# Reading a nanobody's interface with an HMA domain

The starting design is a 124-residue nanobody that sits against a helix and neighboring strands of its target, an HMA domain-containing protein from Coriobacteriia.

Target sequence: MTVETLKVTGMHCPKCTARVEKAVGVLDGVMGVAADFEADKVELTYDGQPSTLAAVKAAIAAEDFVVEK

Starting nanobody: QVKLEESGGGLVQAGGSLRLSCAASERDDSLNFAAWFRQAPGAEREFVAVINWRFDKTYYADSVKGRFTISRDNAKVTVYLQMNNLKREDTAVYFCAVRENKLFSTEPEAYDYWGQGTQVTVSS

Predicted starting complex, target first:
């Protein structure tokens, strides 16, 4: 299992982080996710596959938040 | 404070099945993972299975994959371990544990609350 921290801006409230956590947490290969709008980050534990990480980034962007890094 | 109570252990013949239950004293939405660990005499506590309560994601130790299934009830107060095709090496005290952190772990020290354990003994 791999831990990854993504810088994600545009989240401003608990509803934003809940949307991110739901969109990411359901993806195959993701085992856990924590979004923090005060720190502009999304942390995840996942299977380490580049395709999983790409899907995570795409899911966050689809919720209209900005993934930096 | 969450209290955990395991049940369902016992003596079973090799190839048999058991279902373990772990009842939480209260529902707590801050708890994100529930897991089973086991400890054989003279050994360290080892990871068996974990479930993410929010997304029903599961992960298993290689030694039990395909034979054991972790699940939970709809009220999110009970976690189960269905153990099929039991082997003598599955003999151990089985512990349930819960984790508040939203990030996955298989390490015992990452778990916040523990049950007292239930004995599973597999005979030939």
């Amino acid at each position: 299992m791999t831990v990854e921290t993504l810088k994600v801006t545009g989240m401003h409230c608990p509803k934003c982080t809940a949307r991110v956590e739901k969109a990411v947490g359901v993806l195959d290969g993701v085992m856990g996710v924590a979004a923090d709008f005060e720190a502009d980050k999304v942390e995840l534990t996942y299977d380490g596959q580049p395709s999983t990480l790409a899907a995570v980034k795409a899911a966050i962007a689809a919720e209209d938040f900005v993934v930096e890094k | 404070q969450v209290k955990l109570e395991e049940s369902g252990g016992g003596l079973v013949q090799a190839g048999g099945s058991l279902r373990l239950s772990c009842a939480a004293s209260e529902r707590d939405d801050s708890l994100n993972f529930a897991a089973w660990f086991r400890q054989a005499p003279g050994a360290e506590r080892e990871f068996v299975a974990v479930i993410n309560w929010r997304f029903d994601k599961t992960y298993y130790a290689d030694s039990v994959k395909g034979r054991f299934t972790i699940s939970r009830d709809n009220a999110k107060v009970t976690v189960y371990l269905q153990m099929n095709n039991l082997k003598r090496e599955d003999t151990a005290v089985y512990f349930c544990a819960v984790r508040e952190n939203k990030l996955f772990s298989t390490e015992p020290e990452a778990y916040d609350y523990w049950g007292q354990g239930t004995q599973v003994t597999v005979s030939s």

Nothing here was measured in a laboratory: structures and binding effects alike are computed. Numbering runs sequentially along each chain rather than following an antibody scheme.

The nanobody's CDR2 loop meets the target's helix and adjoining loop through Arg54, Phe55 and Lys57, while its Asn52 hydrogen-bonds to the target's Met31 backbone and its Tyr59 rests against target Met1. In CDR3, Lys102, Leu103 and Phe104 lie along the target's strands.

Every replacement is in the nanobody. Each variant is built from and compared with the incumbent, the best design so far.

## Arg54Lys

Arg54 in CDR2 forms a salt bridge with the target's helical Glu21. Can lysine stand in for it?

Result: The replacement is predicted to be neutral, and the incumbent stays. Lys54 keeps the positive charge but makes no lasting target contact, so this salt bridge appears dispensable.

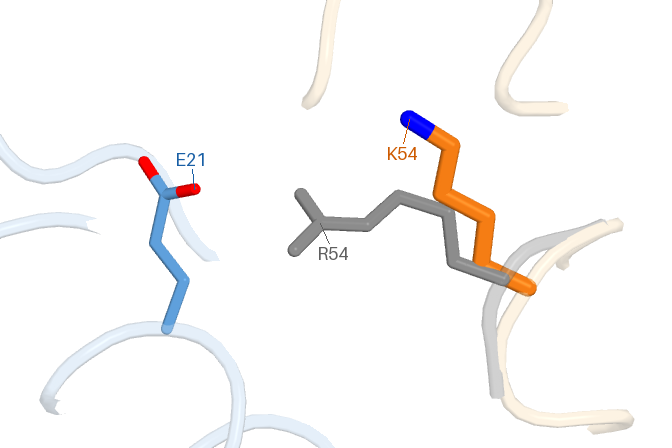
Arg54Lys near target Glu21, with the old side chain gray, the new one orange and target residues blue. Each close-up shows one of several predicted models, with close polar atoms joined by dashes; some don't hold up in repeat predictions, and the text doesn't count them.

## Phe55Ser

Phe55 in CDR2 lies against the target's helix at Lys22, Gly25 and Val26. What does serine do here?

Result: This is a large predicted loss, with no reliably modelled complex. Glycine leaves room on a helix for a flat ring, and small, polar serine probably cannot cover that surface.

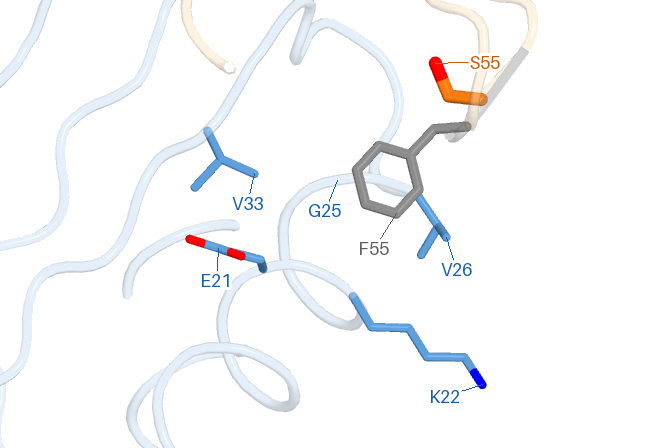
Phe55Ser with target Glu21, Lys22, Gly25, Val26 and Val33.

## Lys57Met + Lys102His

Lys57 hydrogen-bonds to the backbone of target Gly25, Leu27 and Val30 and touches Met31. Lys102 contacts target Ala34, salt-bridges to Glu21 and bonds backbone to backbone with Val33. How does changing both lysines fare?

Result: The pair is predicted to be strongly deleterious, and the binding mode becomes uncertain. Methionine lacks lysine's hydrogen-bonding amine, while histidine is shorter and usually uncharged. Either could be responsible.

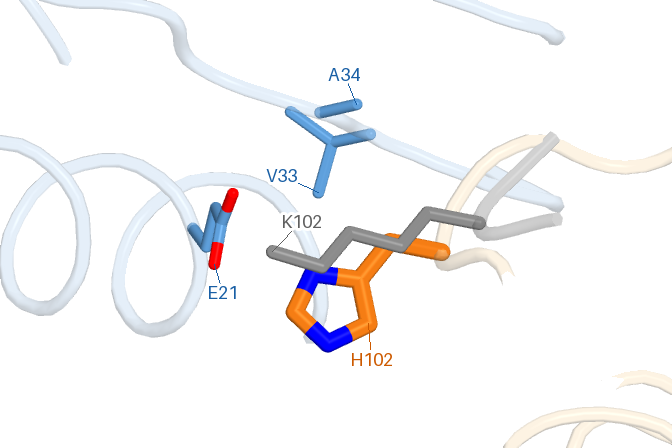
Lys102His with target Glu21, Val33 and Ala34.

## Arg54Tyr + Phe55Thr

Arg54 pairs with target Glu21, and Phe55 covers the helix beside it. What if the aromatic ring sits one position earlier?

Result: The variant is a far poorer predicted binder, without a trustworthy placement. Losing Phe55 is a plausible cause, given the serine variant, but tyrosine's effect cannot be separated out.

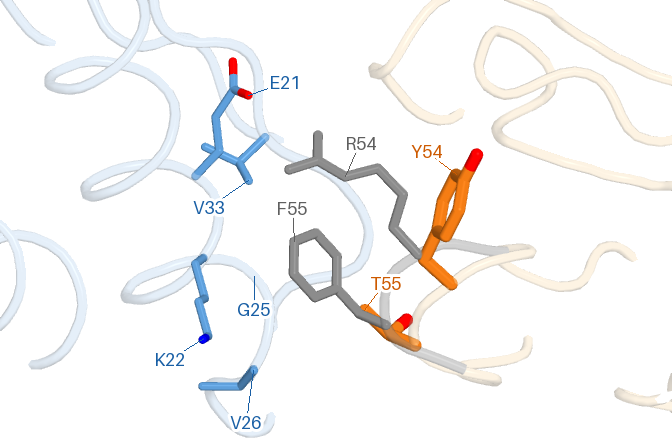
Arg54Tyr + Phe55Thr with target Glu21, Lys22, Gly25, Val26 and Val33.

## Phe33Met + Ala110Asp

Phe33 in CDR1 grazes target Met31 and Gly32, while Ala110 in CDR3 has no regular target contact. Do these peripheral positions matter?

Result: Together the replacements are expected to hurt. Met33 grazes the same residues and Asp110 stays clear, but the nanobody's Lys102 loses its backbone bond to target Val33. CDR3 may have shifted, though either replacement could be the cause.

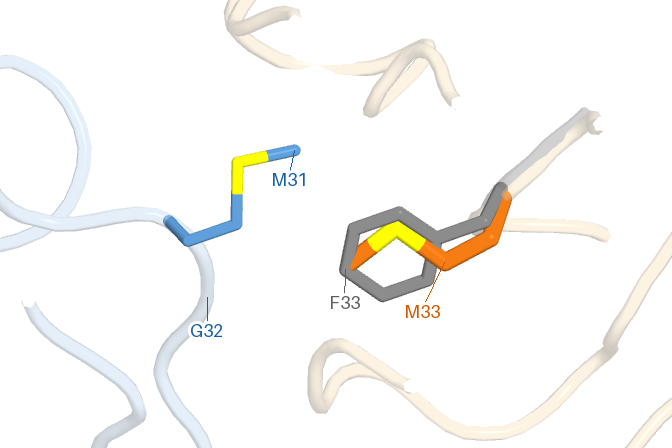
Phe33Met with target Met31 and Gly32.

## Arg54Lys + Ser105Asp

Arg54 bridges to target Glu21, and Ser105 in CDR3 makes no consistent target contact. What follows from this combination?

Result: It is a predicted gain and becomes the incumbent, carrying both replacements forward. Neither new residue holds a target contact. Since Arg54Lys alone was neutral, Asp105 probably makes the difference, although the contacts do not show how.

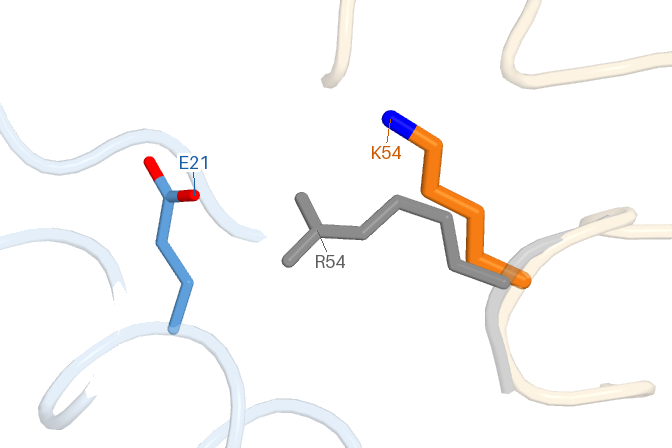
Arg54Lys with target Glu21.

## Phe104Ile

Phe104 in CDR3 touches target Met1, Met31 and Thr45, with a backbone hydrogen bond to Thr45. Will isoleucine serve?

Result: The variant is expected to be a weaker binder. Ile104 retains all those contacts, but the nanobody's Phe33 no longer presses against target Met31. Isoleucine's branch beside the backbone may subtly disturb the local fit.

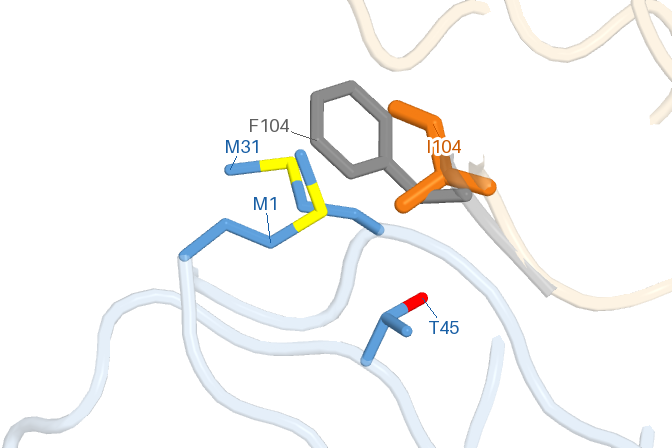
Phe104Ile with target Met1, Met31 and Thr45.

## Leu103Val

In the incumbent, CDR3's Leu103 nestles among the target's strand residues Val33, Ala34, Glu43 and Leu44. What does one carbon fewer mean?

Result: The replacement is expected to hurt badly. Val103 reaches only Glu43, and both flanking backbone bonds disappear: nanobody Lys102 to target Val33, and nanobody Phe104 to target Thr45. Leucine's reach and shape seem to seat the whole segment.

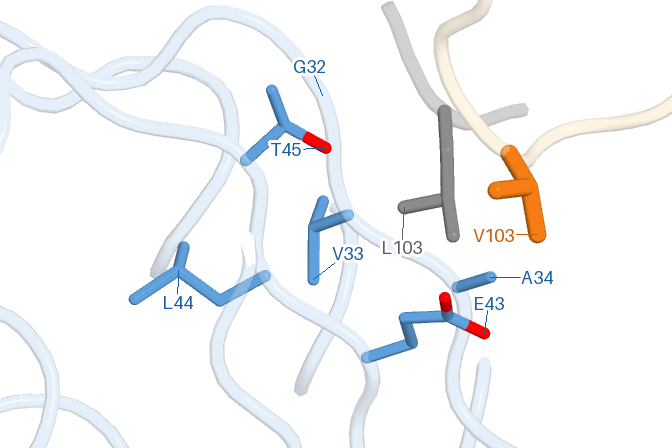
Leu103Val with target Gly32, Val33, Ala34, Glu43, Leu44 and Thr45.

## Trp53Leu

Trp53 lies in CDR2 without sustained target contact. Does a smaller hydrophobic residue change anything?

Result: Leucine is predicted to be beneficial and joins the incumbent. It too stays off the target, so contacts leave the gain unexplained; an effect on loop shape is one possibility.

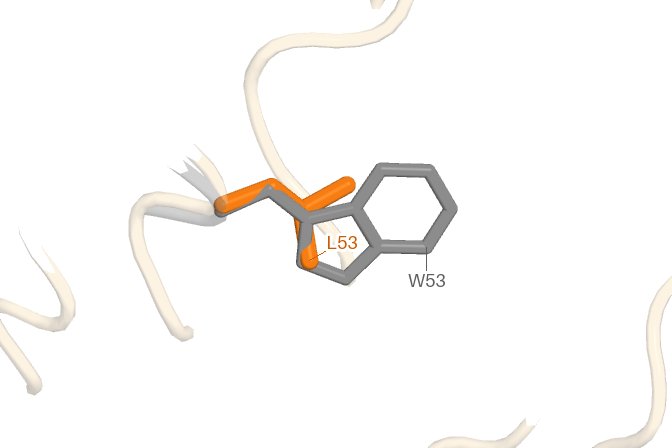
Trp53Leu, with no target residue near enough to draw.

## Phe104Ala

Phe104 still meets target Met1, Met31 and Thr45. What happens when its ring is removed?

Result: The variant is a better predicted binder and takes over as incumbent. Ala104 loses the packing against Thr45 but keeps the backbone bond and both methionine contacts. The nanobody's Lys57 trades backbone bonds to target Gly25 and Val30 for one to Val26 and a salt bridge with Asp28. The ring appears unnecessary, and the nanobody may settle differently without it.

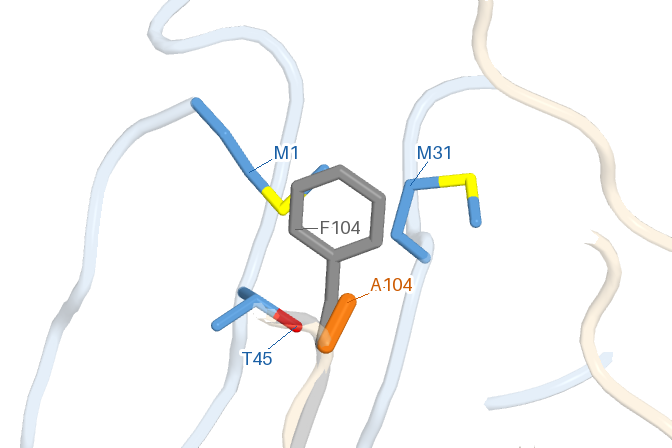
Phe104Ala with target Met1, Met31 and Thr45.

## Thr58Leu

Thr58 in CDR2 only brushes target Met31. How does a larger, nonpolar side chain compare?

Result: The predicted effect is neutral, so threonine stays. Leu58 makes the same glancing contact, suggesting that its added bulk finds little target surface to bury.

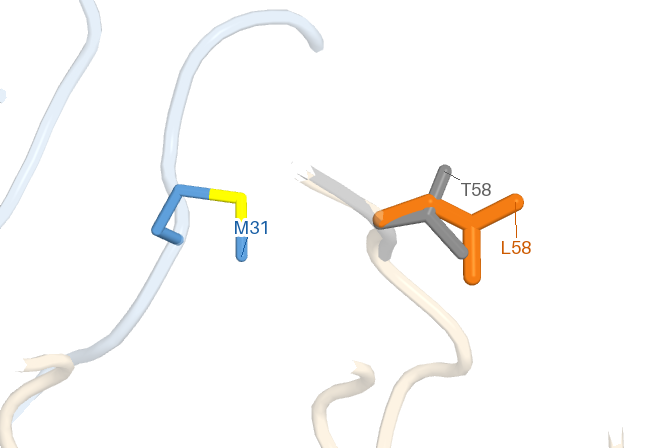
Thr58Leu with target Met31.

## Phe33Met

Phe33 now rests against target Met31. What does methionine do on its own?

Result: Predicted binding is about unchanged, and Phe33 is kept. Met33 only skims target Met31 and Gly32, so close packing here seems optional. This casts suspicion on Ala110Asp in the earlier pair, although the incumbent has since changed.

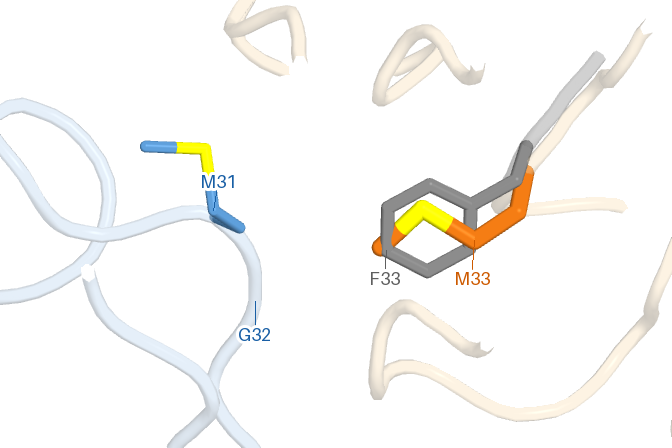
Phe33Met with target Met31 and Gly32.

## Leu103Arg

Leu103 touches target Val33, Ala34, Leu44 and the acidic Glu43. How does a positive charge fare there?

Result: Arginine brings a large predicted loss. It salt-bridges to target Glu43 and touches Val3, but abandons Val33, Ala34 and Leu44. The nanobody gains packing from Val50 to target Met31 and from Ala104 to Thr45, yet both backbone bonds flanking position 103 break. An ion pair apparently cannot make up for leucine's fit.

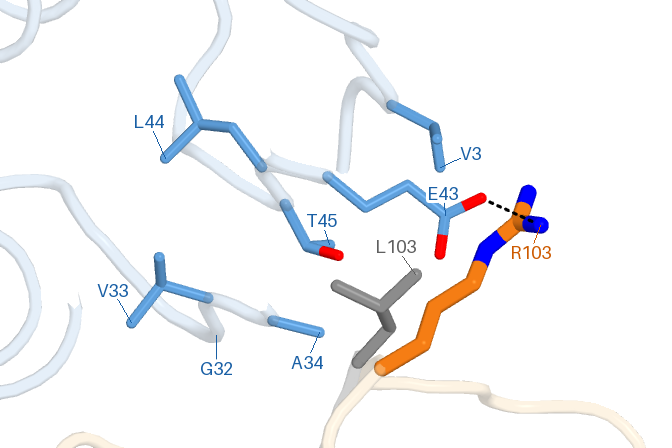
Leu103Arg with target Val3, Gly32, Val33, Ala34, Glu43, Leu44 and Thr45.

## Thr58Asp

Thr58 has just its light contact with target Met31. What does a negative charge do?

Result: This replacement is predicted to be neutral and is not retained. Asp58 still grazes Met31, while the nanobody's Lys57 exchanges its salt bridge with target Asp28 for a backbone bond to Gly25. Position 58 looks tolerant, and that bridge looks replaceable.

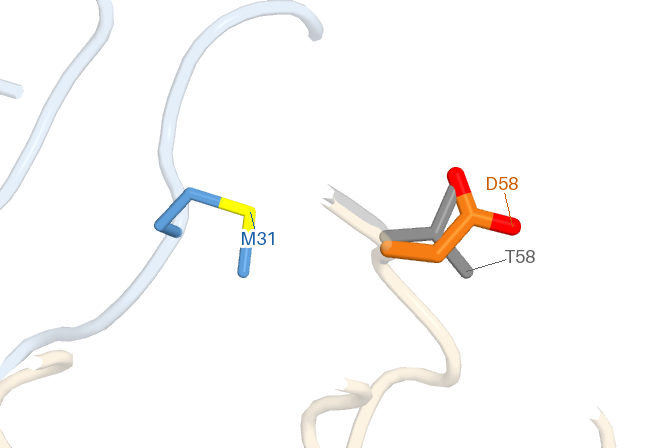
Thr58Asp with target Met31.

## Leu103Glu + Asp105Asn

Leu103 sits among target Val33, Ala34, Glu43 and Leu44, while Asp105 now lightly touches target Met1. What comes of moving the negative charge to position 103?

Result: The variant is expected to be a much weaker binder. Glu103 contacts only target Glu43, bringing like charges together, and Asn105 loses touch with the target. The nanobody's Ala104 gains packing against target Thr45, but its Lys102 loses the backbone bond to Val33. Repulsion and lost nonpolar contact are likely causes, though Asn105 may contribute.

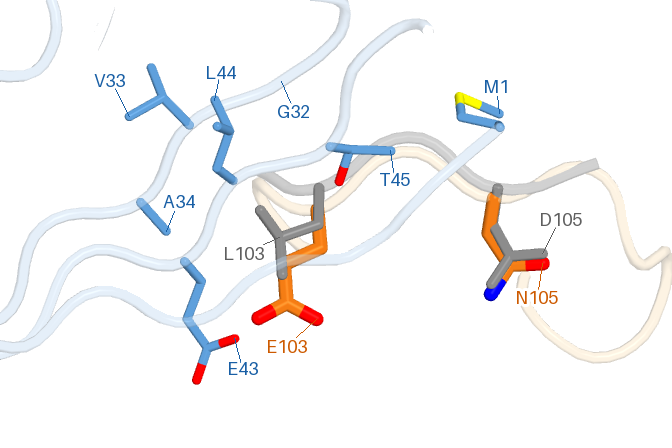
Leu103Glu + Asp105Asn with target Met1, Gly32, Val33, Ala34, Glu43, Leu44 and Thr45.

## Ala104Leu

Ala104 touches target Met1 and Met31 and bonds to Thr45 through the backbone. What does added bulk do?

Result: Leucine is predicted to be neutral, so alanine remains. Leu104 keeps these contacts and adds packing against Thr45. The nanobody's Lys57 returns to the backbone of target Gly25 and Val30, leaving Val26 and Asp28. Since leucine matches alanine, small size alone cannot explain the preferences at position 104.

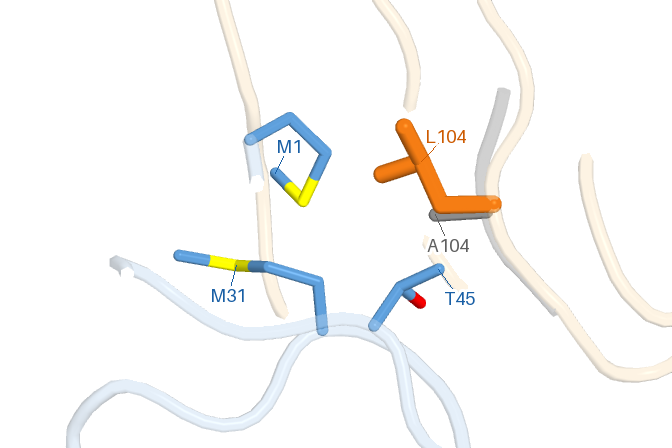
Ala104Leu with target Met1, Met31 and Thr45.

## The resulting design

The best design carries Trp53Leu + Arg54Lys + Phe104Ala + Ser105Asp. It is a far better predicted binder than the start, with a confidently modelled interface.

Final nanobody: QVKLEESGGGLVQAGGSLRLSCAASERDDSLNFAAWFRQAPGAEREFVAVINLKFDKTYYADSVKGRFTISRDNAKVTVYLQMNNLKREDTAVYFCAVRENKLADTEPEAYDYWGQGTQVTVSS

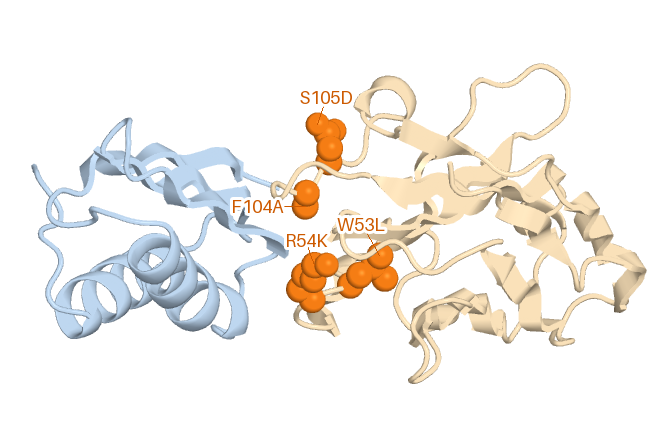
The final complex, with the target pale blue, the nanobody pale orange and side chains that differ from the start as orange spheres.

## What this target wants

The predictions favor two hydrophobic anchors on the nanobody: Phe55 against the target's helix, and Leu103 against its strands, flanked by backbone bonds to target Val33 and Thr45. They also favor retaining Lys57 for the target's loop backbone and Lys102 for its Glu21, although these lysines were only changed together. The nanobody's Asn52 and Tyr59 contribute contacts near target Met31 but are untested.

Alanine or leucine suits nanobody position 104. Leu53 and probably Asp105 are expected to help, despite little or no target contact. Positions 33 and 58 tolerate the alternatives tried, and position 54 needs no salt bridge.

The predictions argue against small polar residues at 55, shorter or charged residues at 103, isoleucine at 104 and, less certainly, aspartate at 110. Every modelled variant that loses the backbone bond between nanobody Lys102 and target Val33 is a poorer predicted binder, even when it gains contacts elsewhere.